The surface our binder covers is mostly helical: a stretch near the target's N-terminus, the loop leading into it, and a neighboring patch toward the C-terminus that offers arginines and a tryptophan. The target is a WhiB family transcriptional regulator from Kitasatospora, and the binder is a 63-residue minibinder. Every structure and binding outcome you will see is a computer prediction, not a measurement.

Here is the target: MPTTNQPAAAGRHTRHQHSSPASHHSPTAETMRRPLLQAAIANGHCSLLSLPAEDPFEREKSETTESWHTRRQLTIQNICGGCPAAAACEELALRDRAYTGVRGGLTEEELRQRARKQAARLAAARKADNHLHDQDTQIRQAYRQLNRACAVNSDRYTASTPKRHAAVTTARSKLAHLQAARRTENGWGAQR

And here is the starting design: MSKEEQDREIFLALRSLLKQVLQGKLEDFTAQDVLDEAEKYKDYPNFPNMIKELKEEIKKFKE

A model of the two together, with the target as the first chain:
Amino acid sequence: MPTTNQPAAAGRHTRHQHSSPASHHSPTAETMRRPLLQAAIANGHCSLLSLPAEDPFEREKSETTESWHTRRQLTIQNICGGCPAAAACEELALRDRAYTGVRGGLTEEELRQRARKQAARLAAARKADNHLHDQDTQIRQAYRQLNRACAVNSDRYTASTPKRHAAVTTARSKLAHLQAARRTENGWGAQR
Amino acid sequence: MSKEEQDREIFLALRSLLKQVLQGKLEDFTAQDVLDEAEKYKDYPNFPNMIKELKEEIKKFKE
């Protein structure tokens, strides 16, 4: 039995309550890399409020479609309404293909529709996020190598050997090169 | 969405990212990386205030 027939009919005279989700379209969130989107969600109502034990964003297995649609509208109104992170939450849901339940103040059907309309953009965004993640992993490992080299150099020996000095210099140079590459590829410019 | 609402979303996201960096929760990033990311939004009306606020957060943390 299709659940969309009843919500569509009811949705017509409640259309005014749904106009708020349209304001969650933010070209700014679309340009953000995943770490910035996740940082934005930390300021969202979901992150700051005590949530009930039952997940307010997901349909329960025994829940009727009518009950879920009523309950999800309350979630959209009472939790997602006015949420400063709604656009970031939506964008992450689209990138993660998380189309079950309410995300970013949108219903499951609205999320799937937007995902279809923006499929090519989302694929490129996921690829860019994966690339940044790989760069960050390399930088993290280079930083740990530098820390290890510095710790060996701070041992009880105060005299620096050419080998210990070279290890610190090599680790420092590798980190600098990886950081410079990340700046260039992310459009941060060659500042200082 | 209005430019003012976008400015608010950008600022809140960047401030949250900066706070995580300063708390040592994101070892991959520096405070300068967050300021550099903010420069992508230099054409937004609130950019001067946003960059000032972000720099003030960095100064406050050092104290």

Each trial makes one mutation in the binder and compares it with the current lead, the best design so far.

We begin with Ile10 to Val, and versus the starting design, this variant is probably the stronger binder. Position 10, in the first helix, rests against the target's Thr28 with either side chain. Nearby, the binder's Gln6 gains a hydrogen bond to that threonine, while its Asp33 loses a salt bridge to the target's Arg183. Perhaps the smaller valine lets the helix settle more comfortably. We carry Val10 forward.

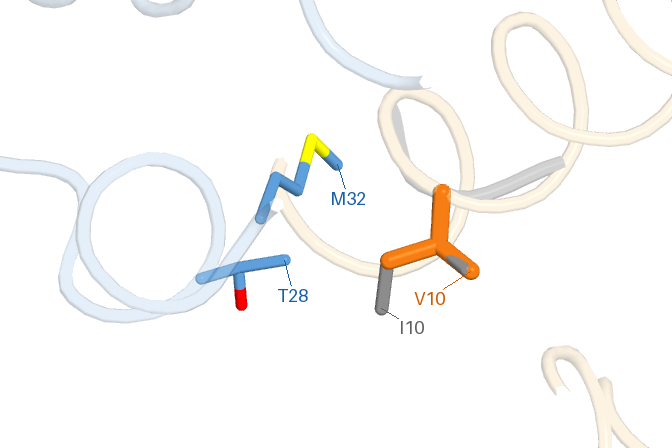
Ile10 to Val beside the target's Thr28 and Met32, with the old side chain gray, the new one orange and target residues blue. Here and below, any dashes link polar atoms that lie close in one sampled model; the text goes by what most predictions agree on, which may be fewer bonds.

Looking at Glu9 to Ala, next door, the predicted verdict is strongly unfavorable. The glutamate hydrogen bonds to Ser26 in the target's loop. Alanine has neither the charge nor a side chain able to make that bond. The variant cannot be placed reliably on the target, so we cannot see which loss matters. Glu9 stays.

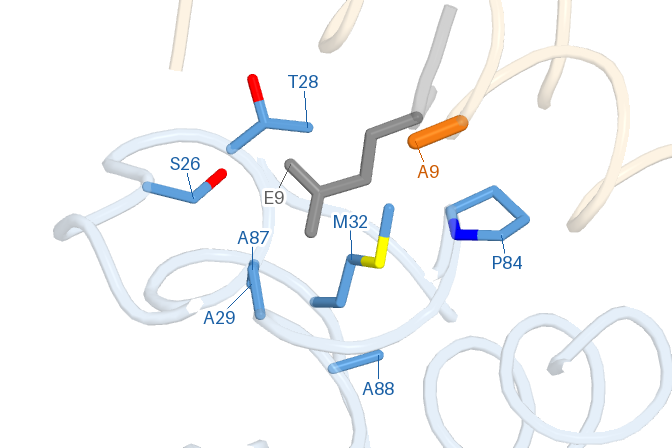
Glu9 to Ala, with target residues including Ser26, Thr28 and Met32.

Tyr44 to Trp is predicted to be very unfavorable for binding. From a loop after the second helix, the tyrosine hydrogen bonds to the target's Thr28. Tryptophan is bulkier and lacks the hydroxyl, and either difference could be responsible, but there is no trustworthy complex to inspect. We keep the tyrosine.

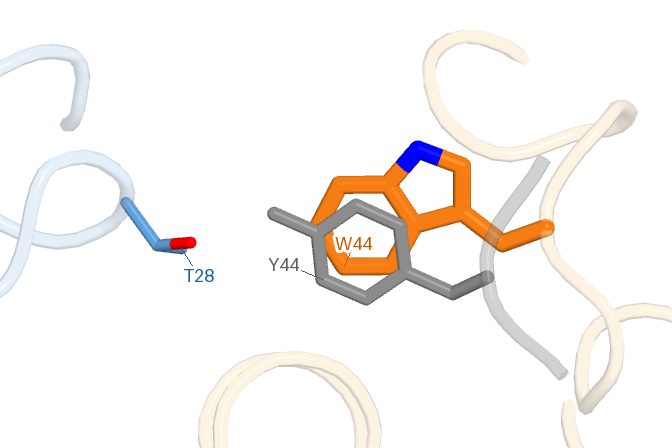
Tyr44 to Trp near the target's Thr28.

Now Asp36 to Met, which is expected to strengthen the complex. In the second helix, the aspartate touches the target's Trp188 and forms a salt bridge with its Arg183. Methionine gives up the arginine and keeps the tryptophan, while the binder's Glu27 comes into contact with the target's Arg140. A longer side chain may lie better along the indole ring. Met36 joins Val10 in the current lead.

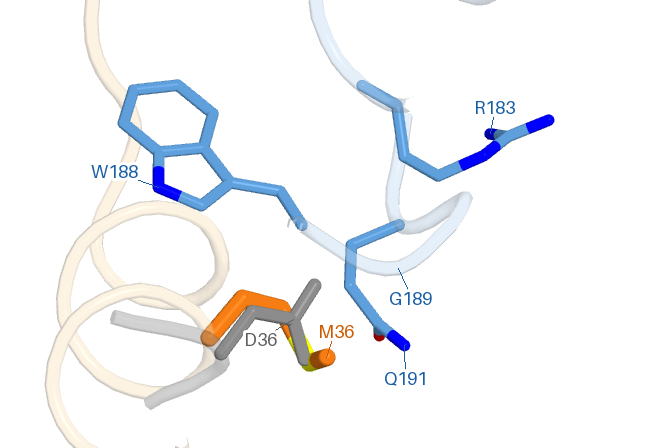
Asp36 to Met, with target residues including Arg183 and Trp188.

With Leu12 to His, predicted binding strength is far lower than for the current lead. This first-helix leucine uses its backbone to hydrogen bond to the target's Asn43. Histidine instead bonds to the backbone of the target's Ala40 and touches that residue along with Asn43, Pro84 and Ala85. Meanwhile, the binder's Ala13 leaves the target's Ala40, and its Met1 loses a backbone bond to the target's His25. The ring may win its contacts by disturbing the rest of the helix, and we keep leucine.

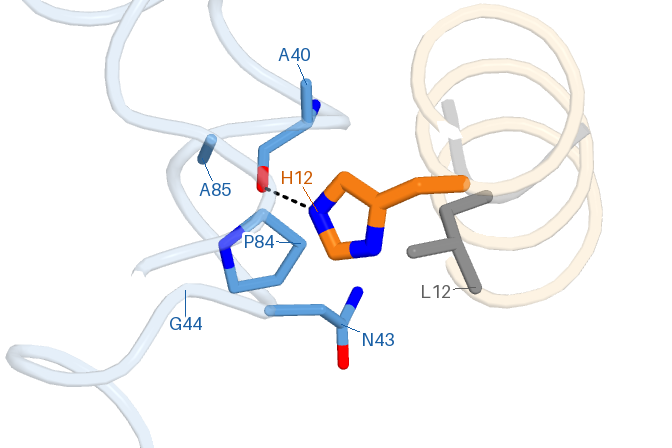
Leu12 to His, with target residues including Ala40, Asn43 and Pro84.

Under Asp28 to Trp, modelled binding is preserved. Here, in the loop between the binder's helices, aspartate lies against the target's Asp136 and forms a salt bridge with its Arg140. Tryptophan touches both and adds a backbone hydrogen bond to the target's Arg182. Losing the salt bridge may be offset by taking a negative charge away from Asp136. With no clear gain, the current lead stands.

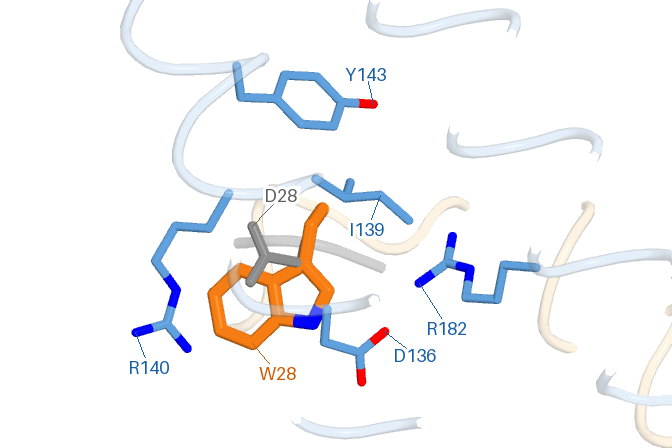
Asp28 to Trp, with target residues including Asp136, Arg140 and Arg182.

One step along the loop comes Phe29 to Trp, and versus the current lead, this is probably a much stronger binder. Phenylalanine sits against the target's Pro35, Asp136 and Trp188. Tryptophan keeps the proline and tryptophan contacts and now hydrogen bonds to Asp136. Its ring NH is a donor that phenylalanine lacks, a plausible reason it suits a nonpolar site with an acidic edge.

Elsewhere, the binder's Val10 moves from the target's Thr28 to Met32, its Tyr41 meets the target's Leu36, and its Lys40 gains a hydrogen bond to the target's Asn186. Trp29 goes into the current lead.

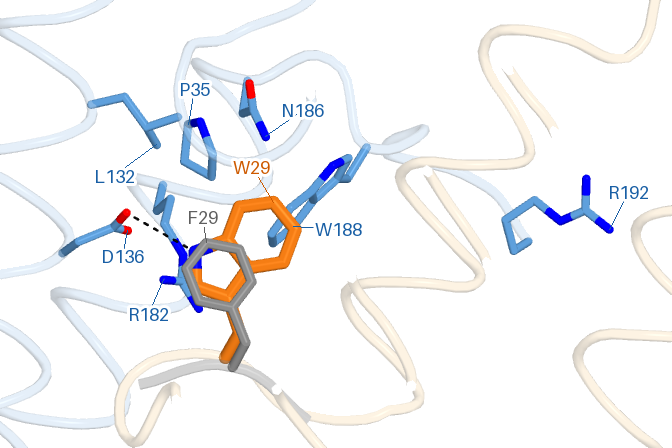
Phe29 to Trp, with target residues including Pro35, Asp136 and Trp188.

For Val10 to Ala, the predicted verdict is neutral. Valine leans on the target's Met32, whereas alanine only grazes Met32 and Thr28. Together with the isoleucine result, this suggests that position 10 needs little bulk. Valine remains.

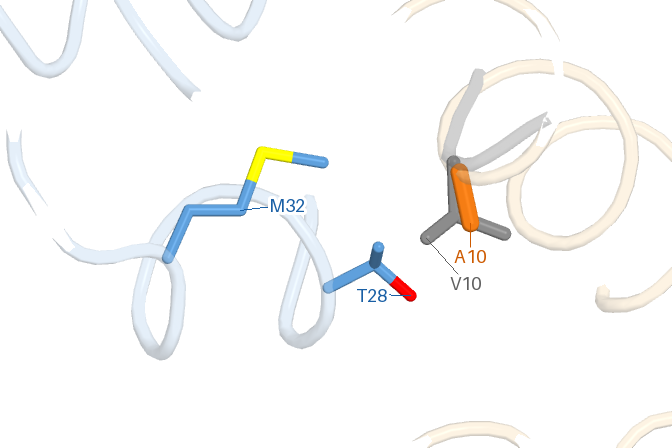
Val10 to Ala beside the target's Thr28 and Met32.

Glu9 to Asp is computed to be neutral for binding. The shorter side chain loses the hydrogen bond to the target's Ser26 and the contact with its Met32, and just brushes its Pro84. So the serine bond looks dispensable in this design. What aspartate retains, and alanine lacked in an earlier lead, is a negative, polar group. That may be what counts, though the contacts do not show why. We stay with glutamate.

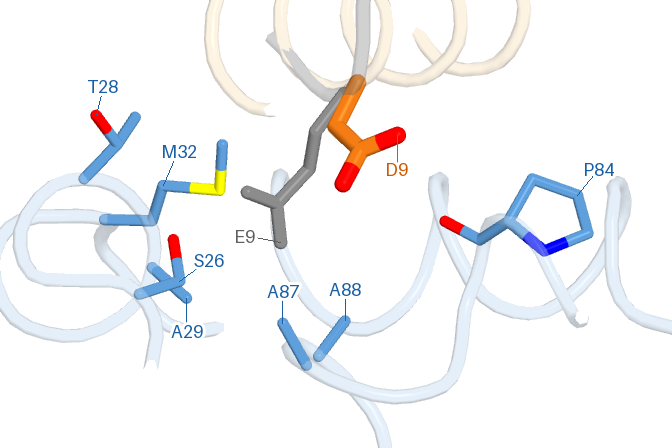
Glu9 to Asp, with target residues including Ser26, Met32 and Pro84.

Now Lys40 to Tyr, which is expected to weaken the complex greatly. From the second helix, lysine hydrogen bonds to the target's Asn186, including its backbone. With tyrosine the binder shifts, and the new residue bonds to the target's Arg33 and Arg182 and touches its Leu132 and Trp188. The Asn186 bonds are gone, as are backbone-directed bonds from the binder's Met1 and Gln6 to the target's His25 and Thr28. The new contacts apparently cannot make up for the old arrangement, so Lys40 stays.

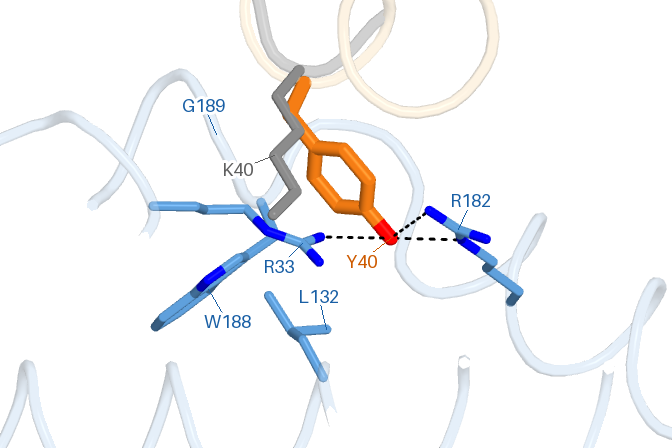
Lys40 to Tyr, with the old binder laid onto the new pose and target residues including Arg33, Arg182 and Trp188.

With Met1 to Leu, predicted binding strength is level with the current lead. At the binder's tip, methionine runs along the target's His24, His25 and Ser26, making backbone hydrogen bonds to Ser23 and His25. Leucine keeps only the His25 bond and the Ser26 contact. The others seem to contribute little, and we leave methionine in place.

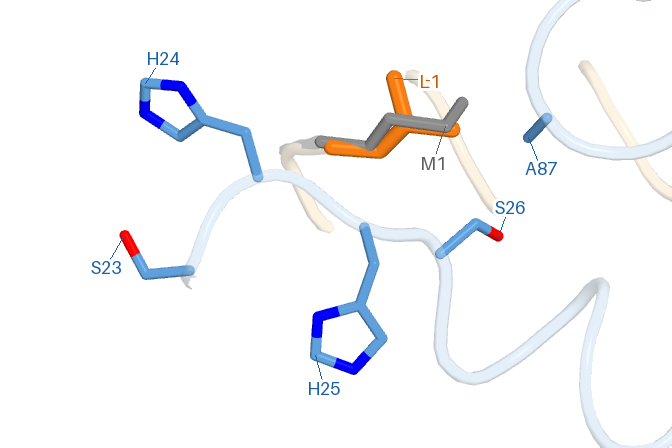
Met1 to Leu, with target residues including Ser23, His24, His25 and Ser26.

Under Gln6 to Tyr, modelled binding is impaired. This first-helix glutamine hydrogen bonds to both the backbone and the side chain of the target's Thr28. Tyrosine turns instead to the target's Ser26 and the backbone of its His25, and the binder's Met1 loses its hold on both. An amide can donate and accept hydrogen bonds together, which probably suits the threonine better than a long, rigid ring does. We keep Gln6.

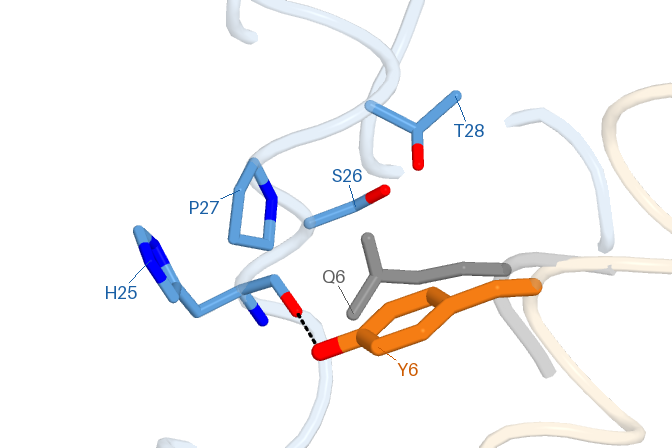
Gln6 to Tyr beside the target's His25, Ser26, Pro27 and Thr28.

Next is Tyr41 to Glu, and versus the current lead, it is probably a far weaker binder. The tyrosine, in the second helix, lies against the target's Leu36. Glutamate would put a charge beside that nonpolar residue, a likely cost, although the variant yields no dependable binding arrangement in which to check. Tyr41 is retained.

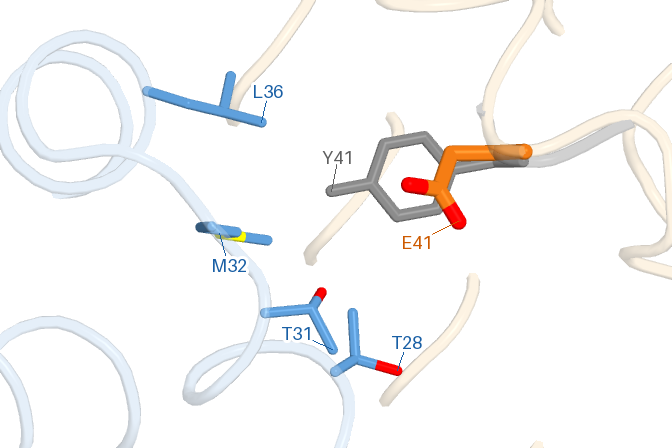
Tyr41 to Glu, with the variant laid onto the earlier design's pose and target residues including Met32 and Leu36.

Looking at Met36 to Glu, the predicted verdict is neutral. Like methionine, glutamate lies against the target's Trp188. It also restores the salt bridge to the target's Arg183 and bonds to the backbone of its Gly189. Since an acid does about as well as methionine, the earlier gain over aspartate may owe more to length than to removing charge. The current lead keeps Met36.

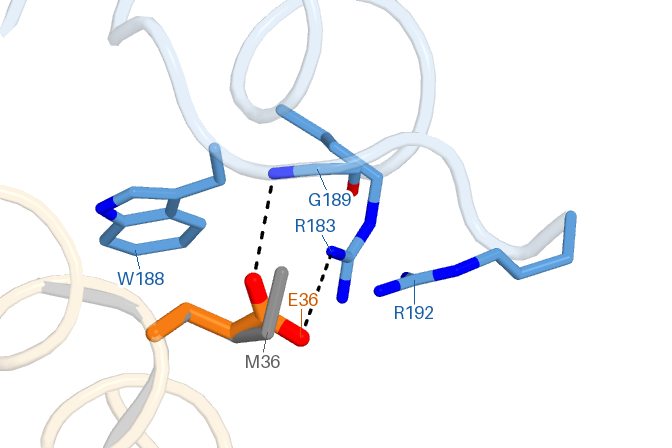
Met36 to Glu, with target residues including Arg183, Trp188 and Gly189.

Lys40 to Ile is predicted to be very unfavorable for binding. Isoleucine's side chain cannot hydrogen bond to the target's Asn186, and it settles against the target's Arg33 and Leu132. The binder shifts again: its Met1 leaves the target's loop, and its Glu37 approaches the like-charged Asp136 of the target. Both replacements for lysine lose Asn186 and move the binder, suggesting that this link helps hold it in register. Lysine stays.

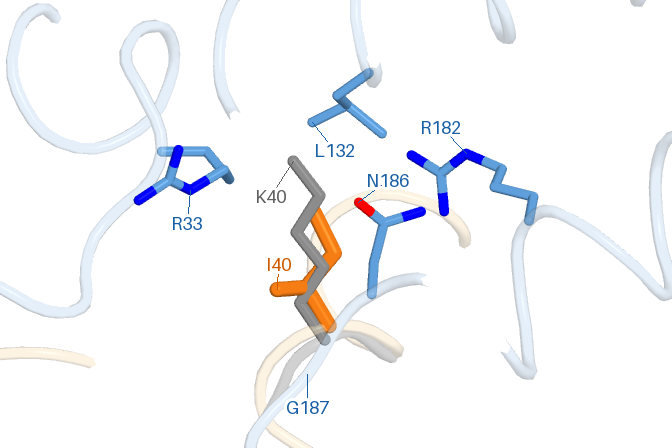
Lys40 to Ile, with the old binder laid onto the new pose and target residues including Arg33, Leu132 and Asn186.

The best design overall thus carries Ile10 to Val, Phe29 to Trp and Asp36 to Met. Its modelled interface is confident, and it is predicted to bind far better than the start.

Here is its sequence: MSKEEQDREVFLALRSLLKQVLQGKLEDWTAQDVLMEAEKYKDYPNFPNMIKELKEEIKKFKE

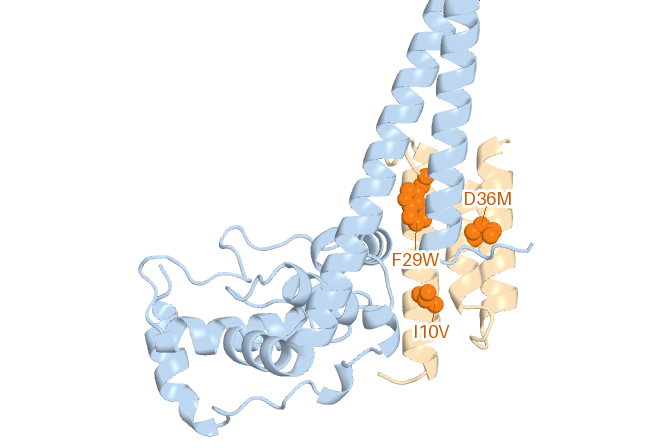
The whole final complex, target pale blue and binder pale orange, with side chains that differ from the start as orange spheres.

So what does this target want from a binder? The predictions favor tryptophan at binder position 29, an aromatic ring against the target's Pro35 and Trp188 with a donor for its Asp136. They favor lysine at 40, reaching the target's Asn186, and tyrosine at 41, covering its Leu36. For the target's Thr28, they favor the hydrogen-bonding side chains of the binder's Gln6 and Tyr44. The binder's Ala13, Leu14 and Leu17 also meet the target's Leu36, though their importance is untested.

On the binder, position 9 does well with either acid, 10 with a small nonpolar residue, and 36 with a longer, flexible one, charged or not. Positions 1 and 28 tolerate the swaps tried. The predictions argue against alanine at 9, glutamate at 41, tyrosine or isoleucine at 40, and new or larger rings at 6, 12 and 44, where any contacts gained have to be weighed against those displaced.